# Interface edits in an antibody Fv modelled against a Cro/CI family regulator

The starting design is a 228-residue antibody Fv that sits against a stretch of helix and loop on a Cro/CI family transcriptional regulator. All structures and binding outcomes described here are computed, not measured.

Target sequence: MKKDRAIELLGGTPKKAAEAMGYRAVQTIYLWPDVLPQATADRVMGVVGRMSKPGKRRRRAQPTTQEHGHA

Starting design: VH: QVQLVQSGAEVKKPGSSVKVSCKASGYTFLEYYMSWVRQAPGQGLEWIGGIDPEQGITNYNAKFQGRVTITVDKSTTTAYMELSSLRSEDTAVYFCARDYDLDGKLGMDVWGQGTTVTVSS VL: DIQMTQSPSSLSASVGDRVTITCKASQSISSSLAWYQQKPGKAPKFLIYAASSRASGVPDRFSGSGSGTDFTLTISSLQPEDFATYFCQQLYSSTLTFGQGTKLEIK

The two are predicted to dock like this:
């Protein structure tokens, strides 16, 4: 997996990729080799899989419906 | 006051190893990548590698791959760089530096004072 | 690896002079370039990031410019404390590299 492809899948920027991967030091993304090691690529695919699954995402507390804040 | 304080000067024989420490204070150690850079006498700066202190992910300049190990101790907020199979051309001042990123502003913004390593028979 | 070549290797100048130092990358690095100042026996000091932005506390007389492969550091009116060695650094690739340095000496 290419670094640029991984960043695209993880939100399109190094900052968003770091957030998705749980890295606090964004420089870790900037220093990724051009072709990711297999272990890193596997972690990327695991993260991407969790990002795309419907109904698994937590919503903010004041979301989407009136019944949340009033029930 | 953000500060990186390194261990003292070392004199080593060829074929031995050196381990330099870098104690960080005044900032959240785990939020910033830490690099190691060296400077031979009268020469320029050469990046050795670095570490994400939280994830333990390391990157090494290929020139040093196989001879360098970079580690951290999270509890003491200390980074370490160990260079093995020392040669006379490894004589240099070794620096730790905090890699900075704020909104794409990349650079090494805080440096340790340097540790002189002399390799001689 | 991306090679960074600085010009000149050294120069002599007087207080009040305008000084220009160049840095050329062996391939495009966009604007992922930093400049550092180093005095003898000291660690480098962070001057410029993103090719053209001054780090905190850096005087206005320091300016950076360029994008792609060709970059310039300018000191508009040289002060006594500016006599030092200056390094550029690319932060674009997975192996960070510095220019070989430019030594600025008093005339």
């Amino acid at each position: 997996m290419k670094k640029d492809r991984a960043i695209e899948l993880l939100g399109g920027t190094p900052k968003k990729a770091a957030e998705a991967m749980g890295y606090r030091a964004v420089q870790t993304i900037y220093l990724w080799p051009d072709v990711l090691p297999q272990a890193t690529a596997d972690r990327v695919m695991g993260v991407v899989g969790r990002m795309s699954k419907p109904g698994k995402r937590r919503r903010r507390a004041q979301p989407t419906t009136q019944e949340h804040g009033h029930a | 006051q953000v500060q990186l304080v390194q261990s003292g000067a070392e004199v080593k024989k060829p074929g031995s190893s050196v381990k330099v420490s870098c104690k960080a204070s005044g900032y959240t150690f785990l939020e910033y990548y830490m690099s190691w850079v060296r400077q031979a006498p009268g020469q320029g700066l050469e990046w050795i590698g670095g570490i994400d202190p939280e994830q333990g992910i390391t990157n090494y300049n290929a020139k040093f791959q196989g001879r360098v190990t970079i580690t951290v101790d999270k509890s003491t907020t200390t980074a370490y760089m160990e260079l093995s199979s020392l040669r006379s051309e490894d004589t240099a001042v070794y620096f730790c530096a905090r890699d900075y990123d704020l909104d794409g502003k990349l650079g090494m913004d805080v440096w340790g004072q340097g540790t002189t390593v002399t390799v001689s028979s | 690896d991306i090679q960074m070549t600085q010009s000149p290797s050294s120069l002599s100048a007087s207080v009040g002079d305008r000084v220009t130092i160049t840095c050329k990358a062996s391939q495009s690095i966009s604007s992922s370039l930093a400049w550092y100042q180093q005095k003898p026996g000291k660690a480098p000091k962070f001057l410029i990031y993103a090719a053209s932005s001054r780090a905190s506390g850096v005087p206005d007389r320091f300016s950076g410019s360029g994008s792609g492969t060709d970059f310039t550091l300018t000191i508009s009116s040289l002060q006594p404390e500016d006599f030092a060695t200056y390094f550029c650094q690319q932060l674009y690739s997975s192996t960070l590299t510095f220019g070989q340095g430019t030594k600025l000496e008093i005339k």

Numbering is sequential along each chain. Binder residues are marked VH or VL, and target residues are marked as such.

VH supplies most of the interface. In CDR-H2, VH E54 forms a salt bridge with target R24, VH D52 hydrogen-bonds to target T28, and VH Q55 and I57 rest against target Y23. VH Y33, W47 and N59 join VL L96 around target L31. In CDR-H3, VH D99 hydrogen-bonds to target Q27, while VH D101 and L106 meet target V26 and Y30, respectively. Each variant is built on, and compared with, the best design so far, called the incumbent.

## 1. VH L30T

The predicted result of VH L30T is poorer binding. The CDR-H1 leucine only grazes target R24, and the threonine variant cannot be placed reliably on the target. So marginal a contact does not explain the loss. The starting design remains the incumbent.

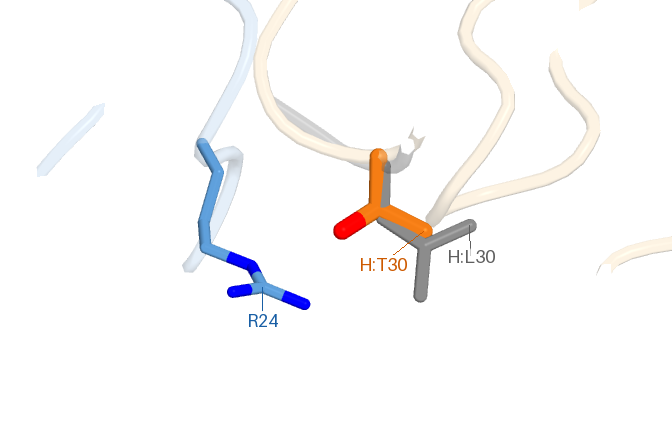
VH L30T overlaid on the incumbent's pose near target R24, with the old side chain gray, the new one orange and target residues blue. Here and below, any dashes link polar atoms that lie close in one sampled model; the text follows the consensus of the predictions, so the two can differ.

## 2. VH D99G

The VH D99G variant is predicted to bind the target better. The aspartate lies against target Q27 and hydrogen-bonds to it, whereas glycine hardly reaches it. Holding a charge in this part of the interface may cost more in desolvation than the hydrogen bond repays. This variant becomes the incumbent.

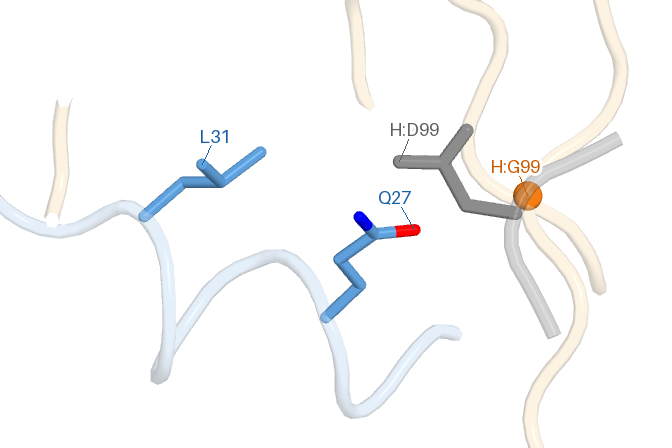
VH D99G with target Q27 and L31.

## 3. VH Q55E

Were the binder to take on VH Q55E, the expected result would be little change in binding. Both side chains rest on target Y23, but glutamate lacks the incumbent's hydrogen bond to target R43. New hydrogen bonds from VL S94 to target K3 and the target W32 backbone may compensate. The edit is not retained.

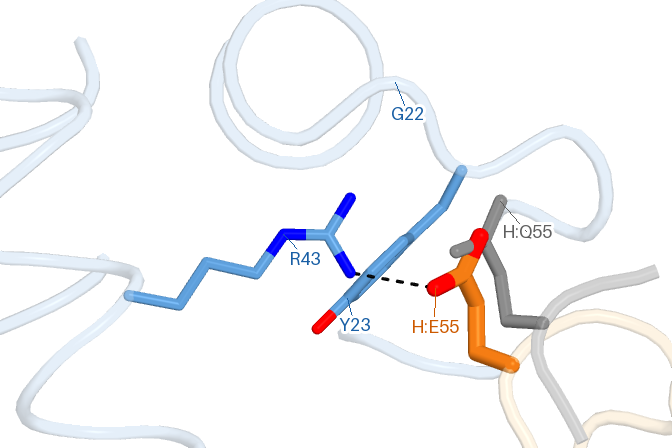
VH Q55E with target G22, Y23 and R43.

## 4. VH D101G

After VH D101G, the modelled interface is less stable. The aspartate lightly contacts target V26 and Q27; glycine keeps only the former contact, and the pose shifts. Glycine may leave CDR-H3 too flexible to hold its binding shape. The incumbent stands.

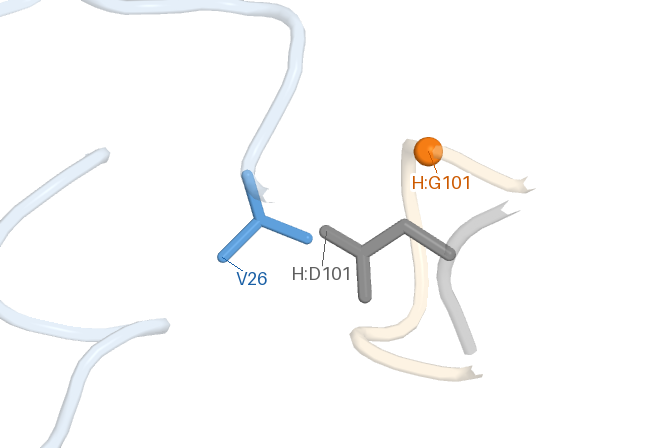
VH D101G near target V26, with the earlier binder overlaid on the new pose.

## 5. VH D52H + VH D101F

Predicted affinity falls sharply with VH D52H + VH D101F. In the incumbent, VH D52 hydrogen-bonds to target T28 and VH D101 skims target V26 and Q27. The variant has no dependable pose. Either ring could crowd a space that accommodates aspartate, but their effects cannot be separated. Neither edit is kept.

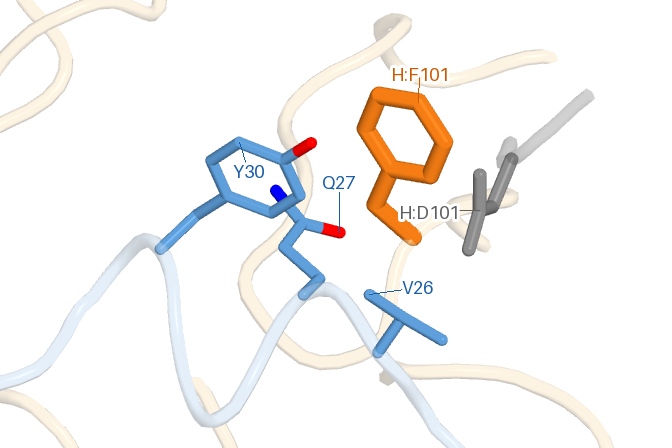
VH D101F overlaid on the incumbent's pose near target V26, Q27 and Y30.

## 6. VH Y32W

The computed verdict on VH Y32W is essentially unaffected binding. Both aromatic residues only brush target A25, so the larger ring appears to add no useful surface. Elsewhere, VH L106 loses its packing against target Q27. The incumbent keeps tyrosine.

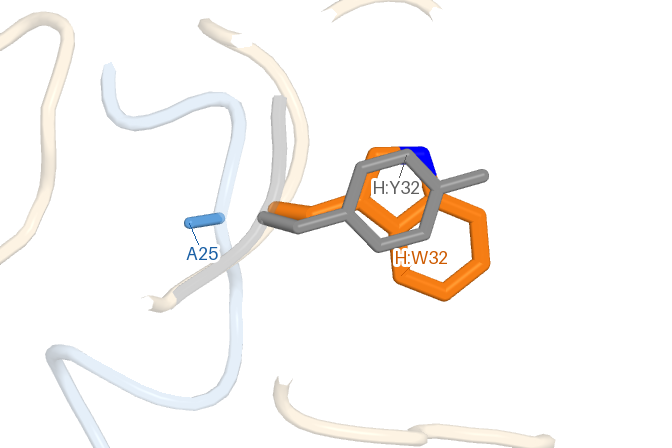
VH Y32W with target A25.

## 7. VH T28E

The VH T28E variant is expected to bind about as well as the incumbent. This CDR-H1 threonine lies at the edge of the interface, just reaching target R24. Glutamate could in principle pair with that arginine, but it forms no persistent target contact. The edit is set aside.

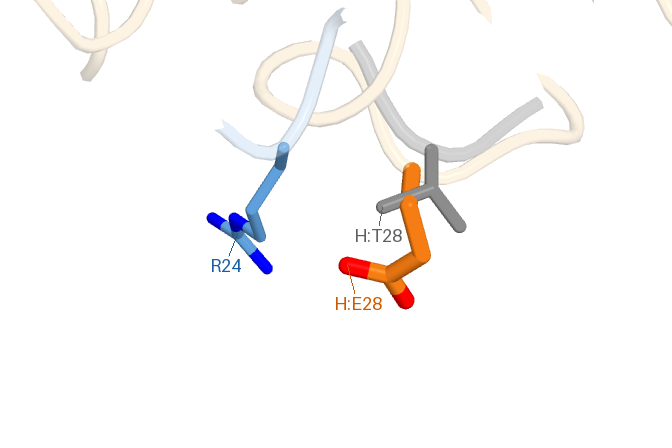
VH T28E with target R24.

## 8. VH Y33S + VH D52N

Adopting VH Y33S + VH D52N would bring a large predicted loss of binding. The tyrosine lies across target Q27 and L31, and the aspartate hydrogen-bonds to target T28; with both replaced, the binder's placement is uncertain. Serine cannot supply the ring's packing surface, and asparagine alters charge and hydrogen bonding, so either could be responsible. Both edits are dropped.

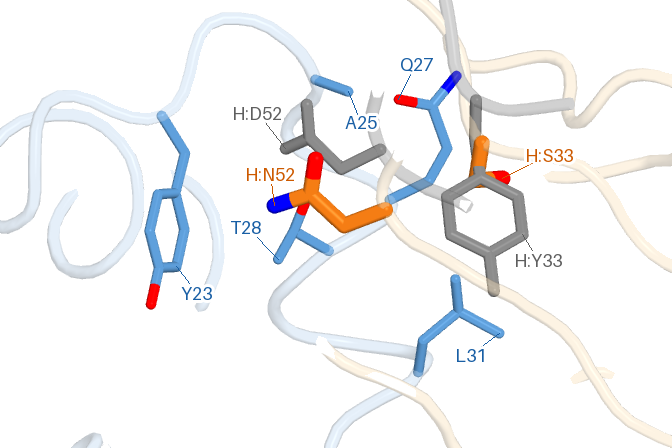
VH Y33S + VH D52N with target Y23, A25, Q27, T28 and L31.

## 9. VH E54Y

With VH E54Y, the interface is predicted to be far less stable. The glutamate packs against target R24 and forms a salt bridge with it, while the tyrosine variant yields no reliable binding geometry. A bulky neutral ring is probably a poor substitute for a carboxylate beside this arginine. Glutamate stays.

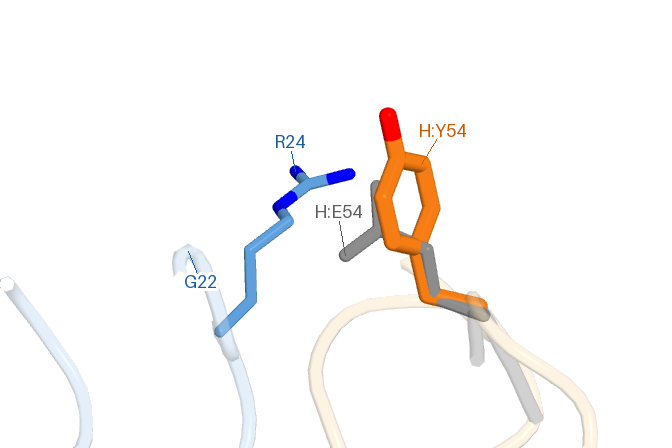
VH E54Y overlaid on the incumbent's pose near target G22 and R24.

## 10. VH D101N

Predicted affinity is roughly level after VH D101N. Asparagine retains the faint contact with target V26 but not with target Q27, the pose shifts, and VH W47 leaves target L31. Set beside the glycine result, this suggests that having a side chain here matters more than its charge in this background. The incumbent is unchanged.

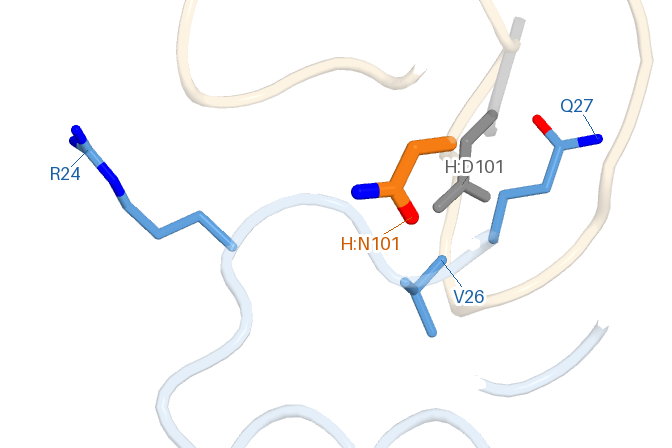
VH D101N with target R24, V26 and Q27.

## 11. VH G99L

For VH G99L, the prediction is improved binding. Where glycine scarcely meets target Q27, leucine packs against both target Q27 and L31. The VH Y33 backbone and VH D101 also gain hydrogen bonds to target Q27. VH E54 trades its salt bridge with target R24 for a hydrogen bond to that residue's backbone, while target L31 loses packing from VH W47 and a hydrogen bond from VH N59.

The order of leucine over glycine over aspartate suggests that this space favors nonpolar filling and disfavors a carboxylate. The leucine variant becomes the incumbent.

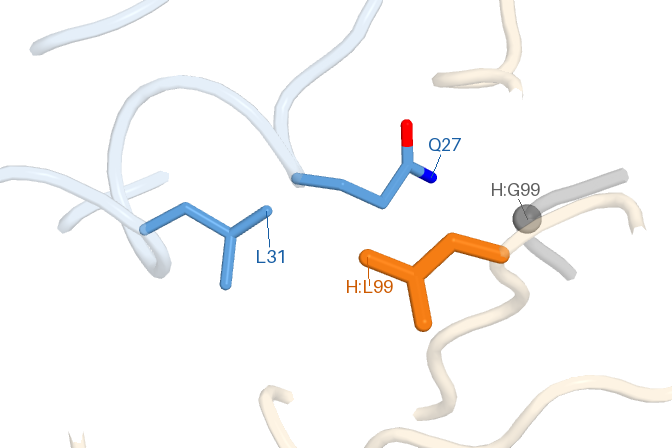
VH G99L with target Q27 and L31.

## 12. VH Q55V

The VH Q55V variant is predicted to bind less well. Valine still contacts target Y23 but cannot reproduce glutamine's hydrogen bond to the target G22 backbone. VH Y33 and I57 also lose packing against target Q27 and T28, respectively. Since glutamate is tolerated in an earlier background, the position may prefer a long polar side chain to a short branched one. Glutamine is retained.

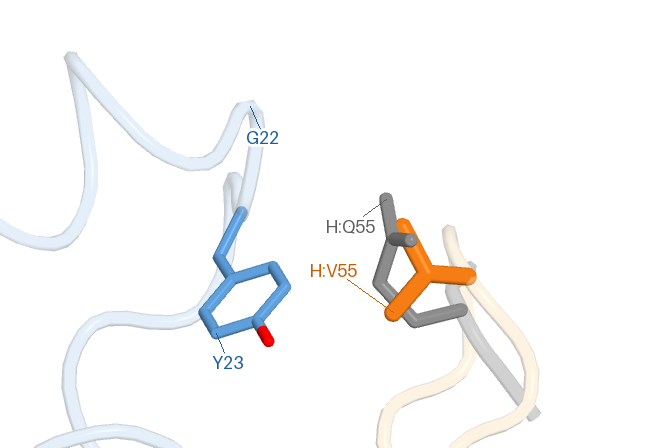
VH Q55V with target G22 and Y23.

## 13. VH L30A + VL S93G

Introducing VH L30A + VL S93G would leave predicted binding about the same. Alanine settles against target R24, which leucine only grazes, while glycine gives up serine's slight contact with target L31. VH E54 regains its salt bridge to target R24 in place of the backbone hydrogen bond. These changes may be minor or may cancel, and neither edit is carried forward.

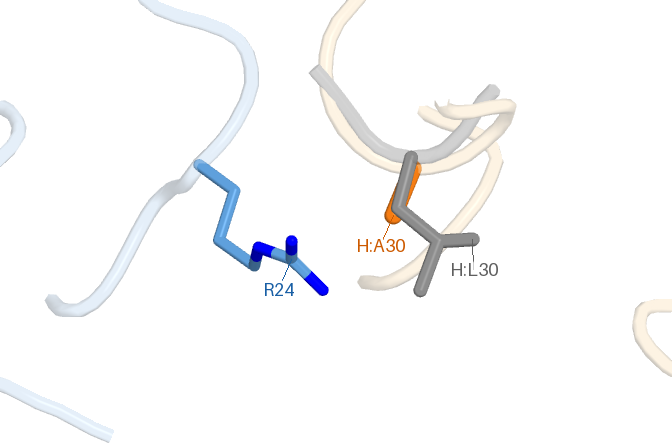
VH L30A with target R24.

## 14. VH Y100A

The modelled interface is more stable after VH Y100A. Tyrosine has no lasting target contact and alanine only brushes target Q27, so the benefit probably comes through other residues. The VH L99 backbone now hydrogen-bonds to target Q27, VH D101 exchanges its bond to that residue for packing against target V26, and VH N59 recovers its bond to the target L31 backbone. Removing the ring may let CDR-H3 seat more closely. The edit joins the incumbent.

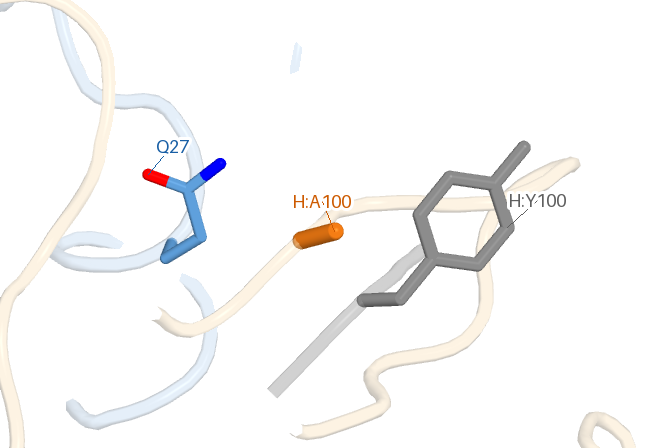
VH Y100A with target Q27.

## 15. VH E54V

Computed affinity drops steeply with VH E54V. Valine still lies against target R24 but loses the hydrogen bond to its backbone. VH I57 also leaves target T28, and the VH G104 backbone loses its bond to target Y30. Together with the tyrosine result, this suggests that packing alone cannot replace a polar, acidic group here. The edit is rejected.

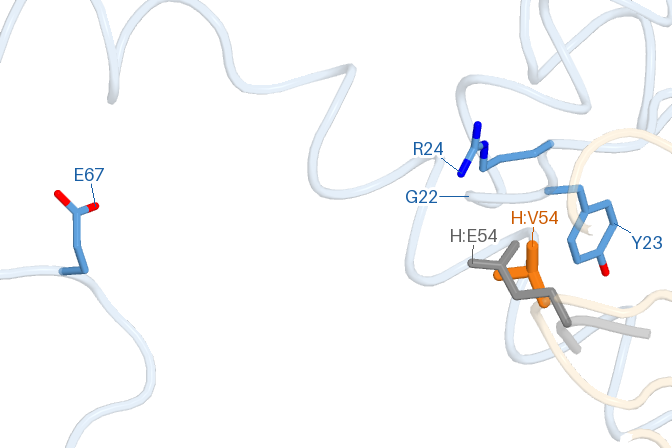
VH E54V with target G22, Y23, R24 and E67.

## 16. VH L30R

On balance, VH L30R leaves predicted binding about unchanged. Leucine skims target R24 and A25, whereas arginine packs against target R24 and brings like charges together. VH E54 also loses its hydrogen bond to that residue's backbone. The added packing may offset these costs. Leucine remains in the incumbent.

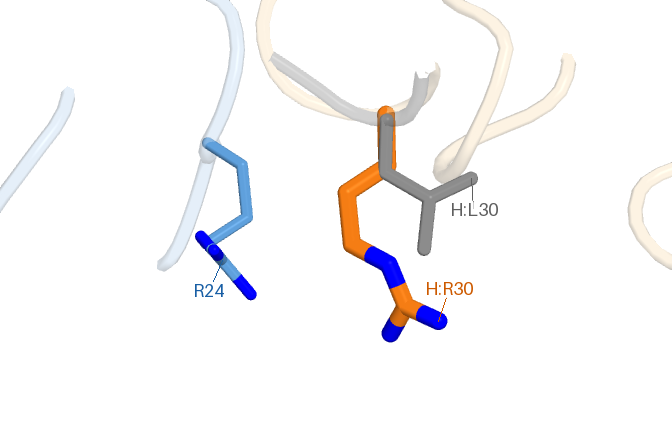
VH L30R with target R24.

## 17. VH G104R + VL L96Y

The VH G104R + VL L96Y variant is expected to bind far worse. In the incumbent, the glycine backbone hydrogen-bonds to target Y30 and the leucine rests against target L31. No trustworthy pose emerges for the variant. Both edits add bulk at close contacts, so crowding is plausible, although neither can be singled out. The incumbent holds.

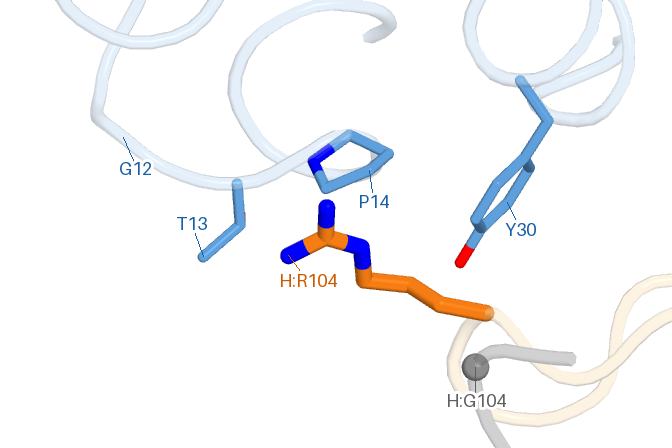
VH G104R overlaid on the incumbent's pose near target G12, T13, P14 and Y30.

## 18. VH D101E + VH L106I

Were the binder to carry VH D101E + VH L106I, the predicted result would be improved binding. Glutamate preserves aspartate's packing against target V26 and Y30, and adds a salt bridge to target K15 and a hydrogen bond to target Y30. Isoleucine contacts target Q27 and Y30 as leucine does, and VH W47 returns to target L31. Glutamate's longer reach is a plausible explanation, but neither edit is tested alone. Both are carried forward.

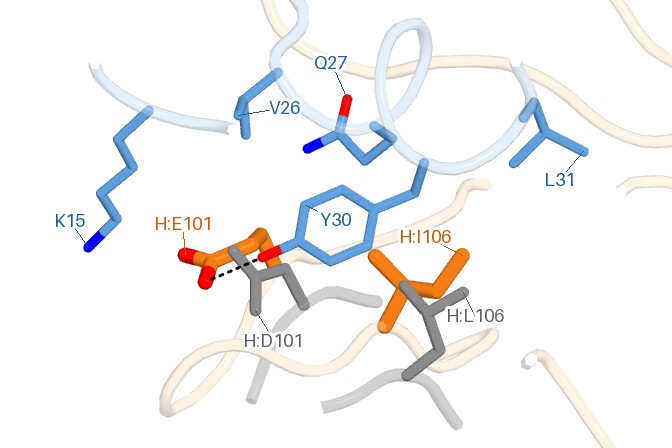
VH D101E + VH L106I with target K15, V26, Q27, Y30 and L31.

## The resulting design

The best design of the series is variant 18, which differs from the start by VH D99L + VH Y100A + VH D101E + VH L106I, all in CDR-H3. It is predicted to bind far better than the starting design, and its interface is modelled with confidence.

Final design: VH: QVQLVQSGAEVKKPGSSVKVSCKASGYTFLEYYMSWVRQAPGQGLEWIGGIDPEQGITNYNAKFQGRVTITVDKSTTTAYMELSSLRSEDTAVYFCARLAELDGKIGMDVWGQGTTVTVSS VL: DIQMTQSPSSLSASVGDRVTITCKASQSISSSLAWYQQKPGKAPKFLIYAASSRASGVPDRFSGSGSGTDFTLTISSLQPEDFATYFCQQLYSSTLTFGQGTKLEIK

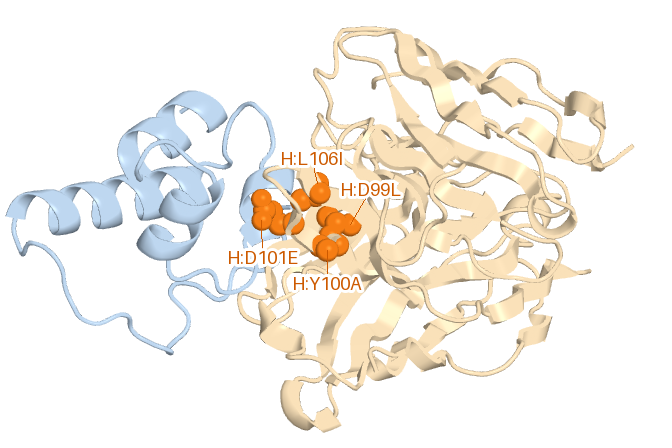
The whole final complex, with the target pale blue, the binder pale orange and side chains that differ from the start as orange spheres.

## What the target favors in a binder

The predictions favor nonpolar packing around target Q27 and L31. VH Y33 and L99 contact both, and VH W47 and VL L96 add to the packing on target L31, while the backbones of VH Y33 and L99 provide hydrogen bonds to target Q27. Alanine is preferred to tyrosine at VH 100. The pair VH E101 and I106 is favored against target Y30, with the glutamate also reaching target K15.

Along the target loop from G22 to R24, the predictions favor glutamate at VH 54 and a long polar side chain at VH 55. The peripheral positions VH 28, 30 and 32 offer no gain with the residues tried.

The single substitutions to avoid are aspartate at VH 99, glycine at VH 101, threonine at VH 30, valine at VH 55 and, above all, valine or tyrosine at VH 54. The predictions also support preserving the ring of VH Y33, the carboxylate of VH D52, the compact VH G104 and the aliphatic VL L96, although that evidence comes only from paired edits.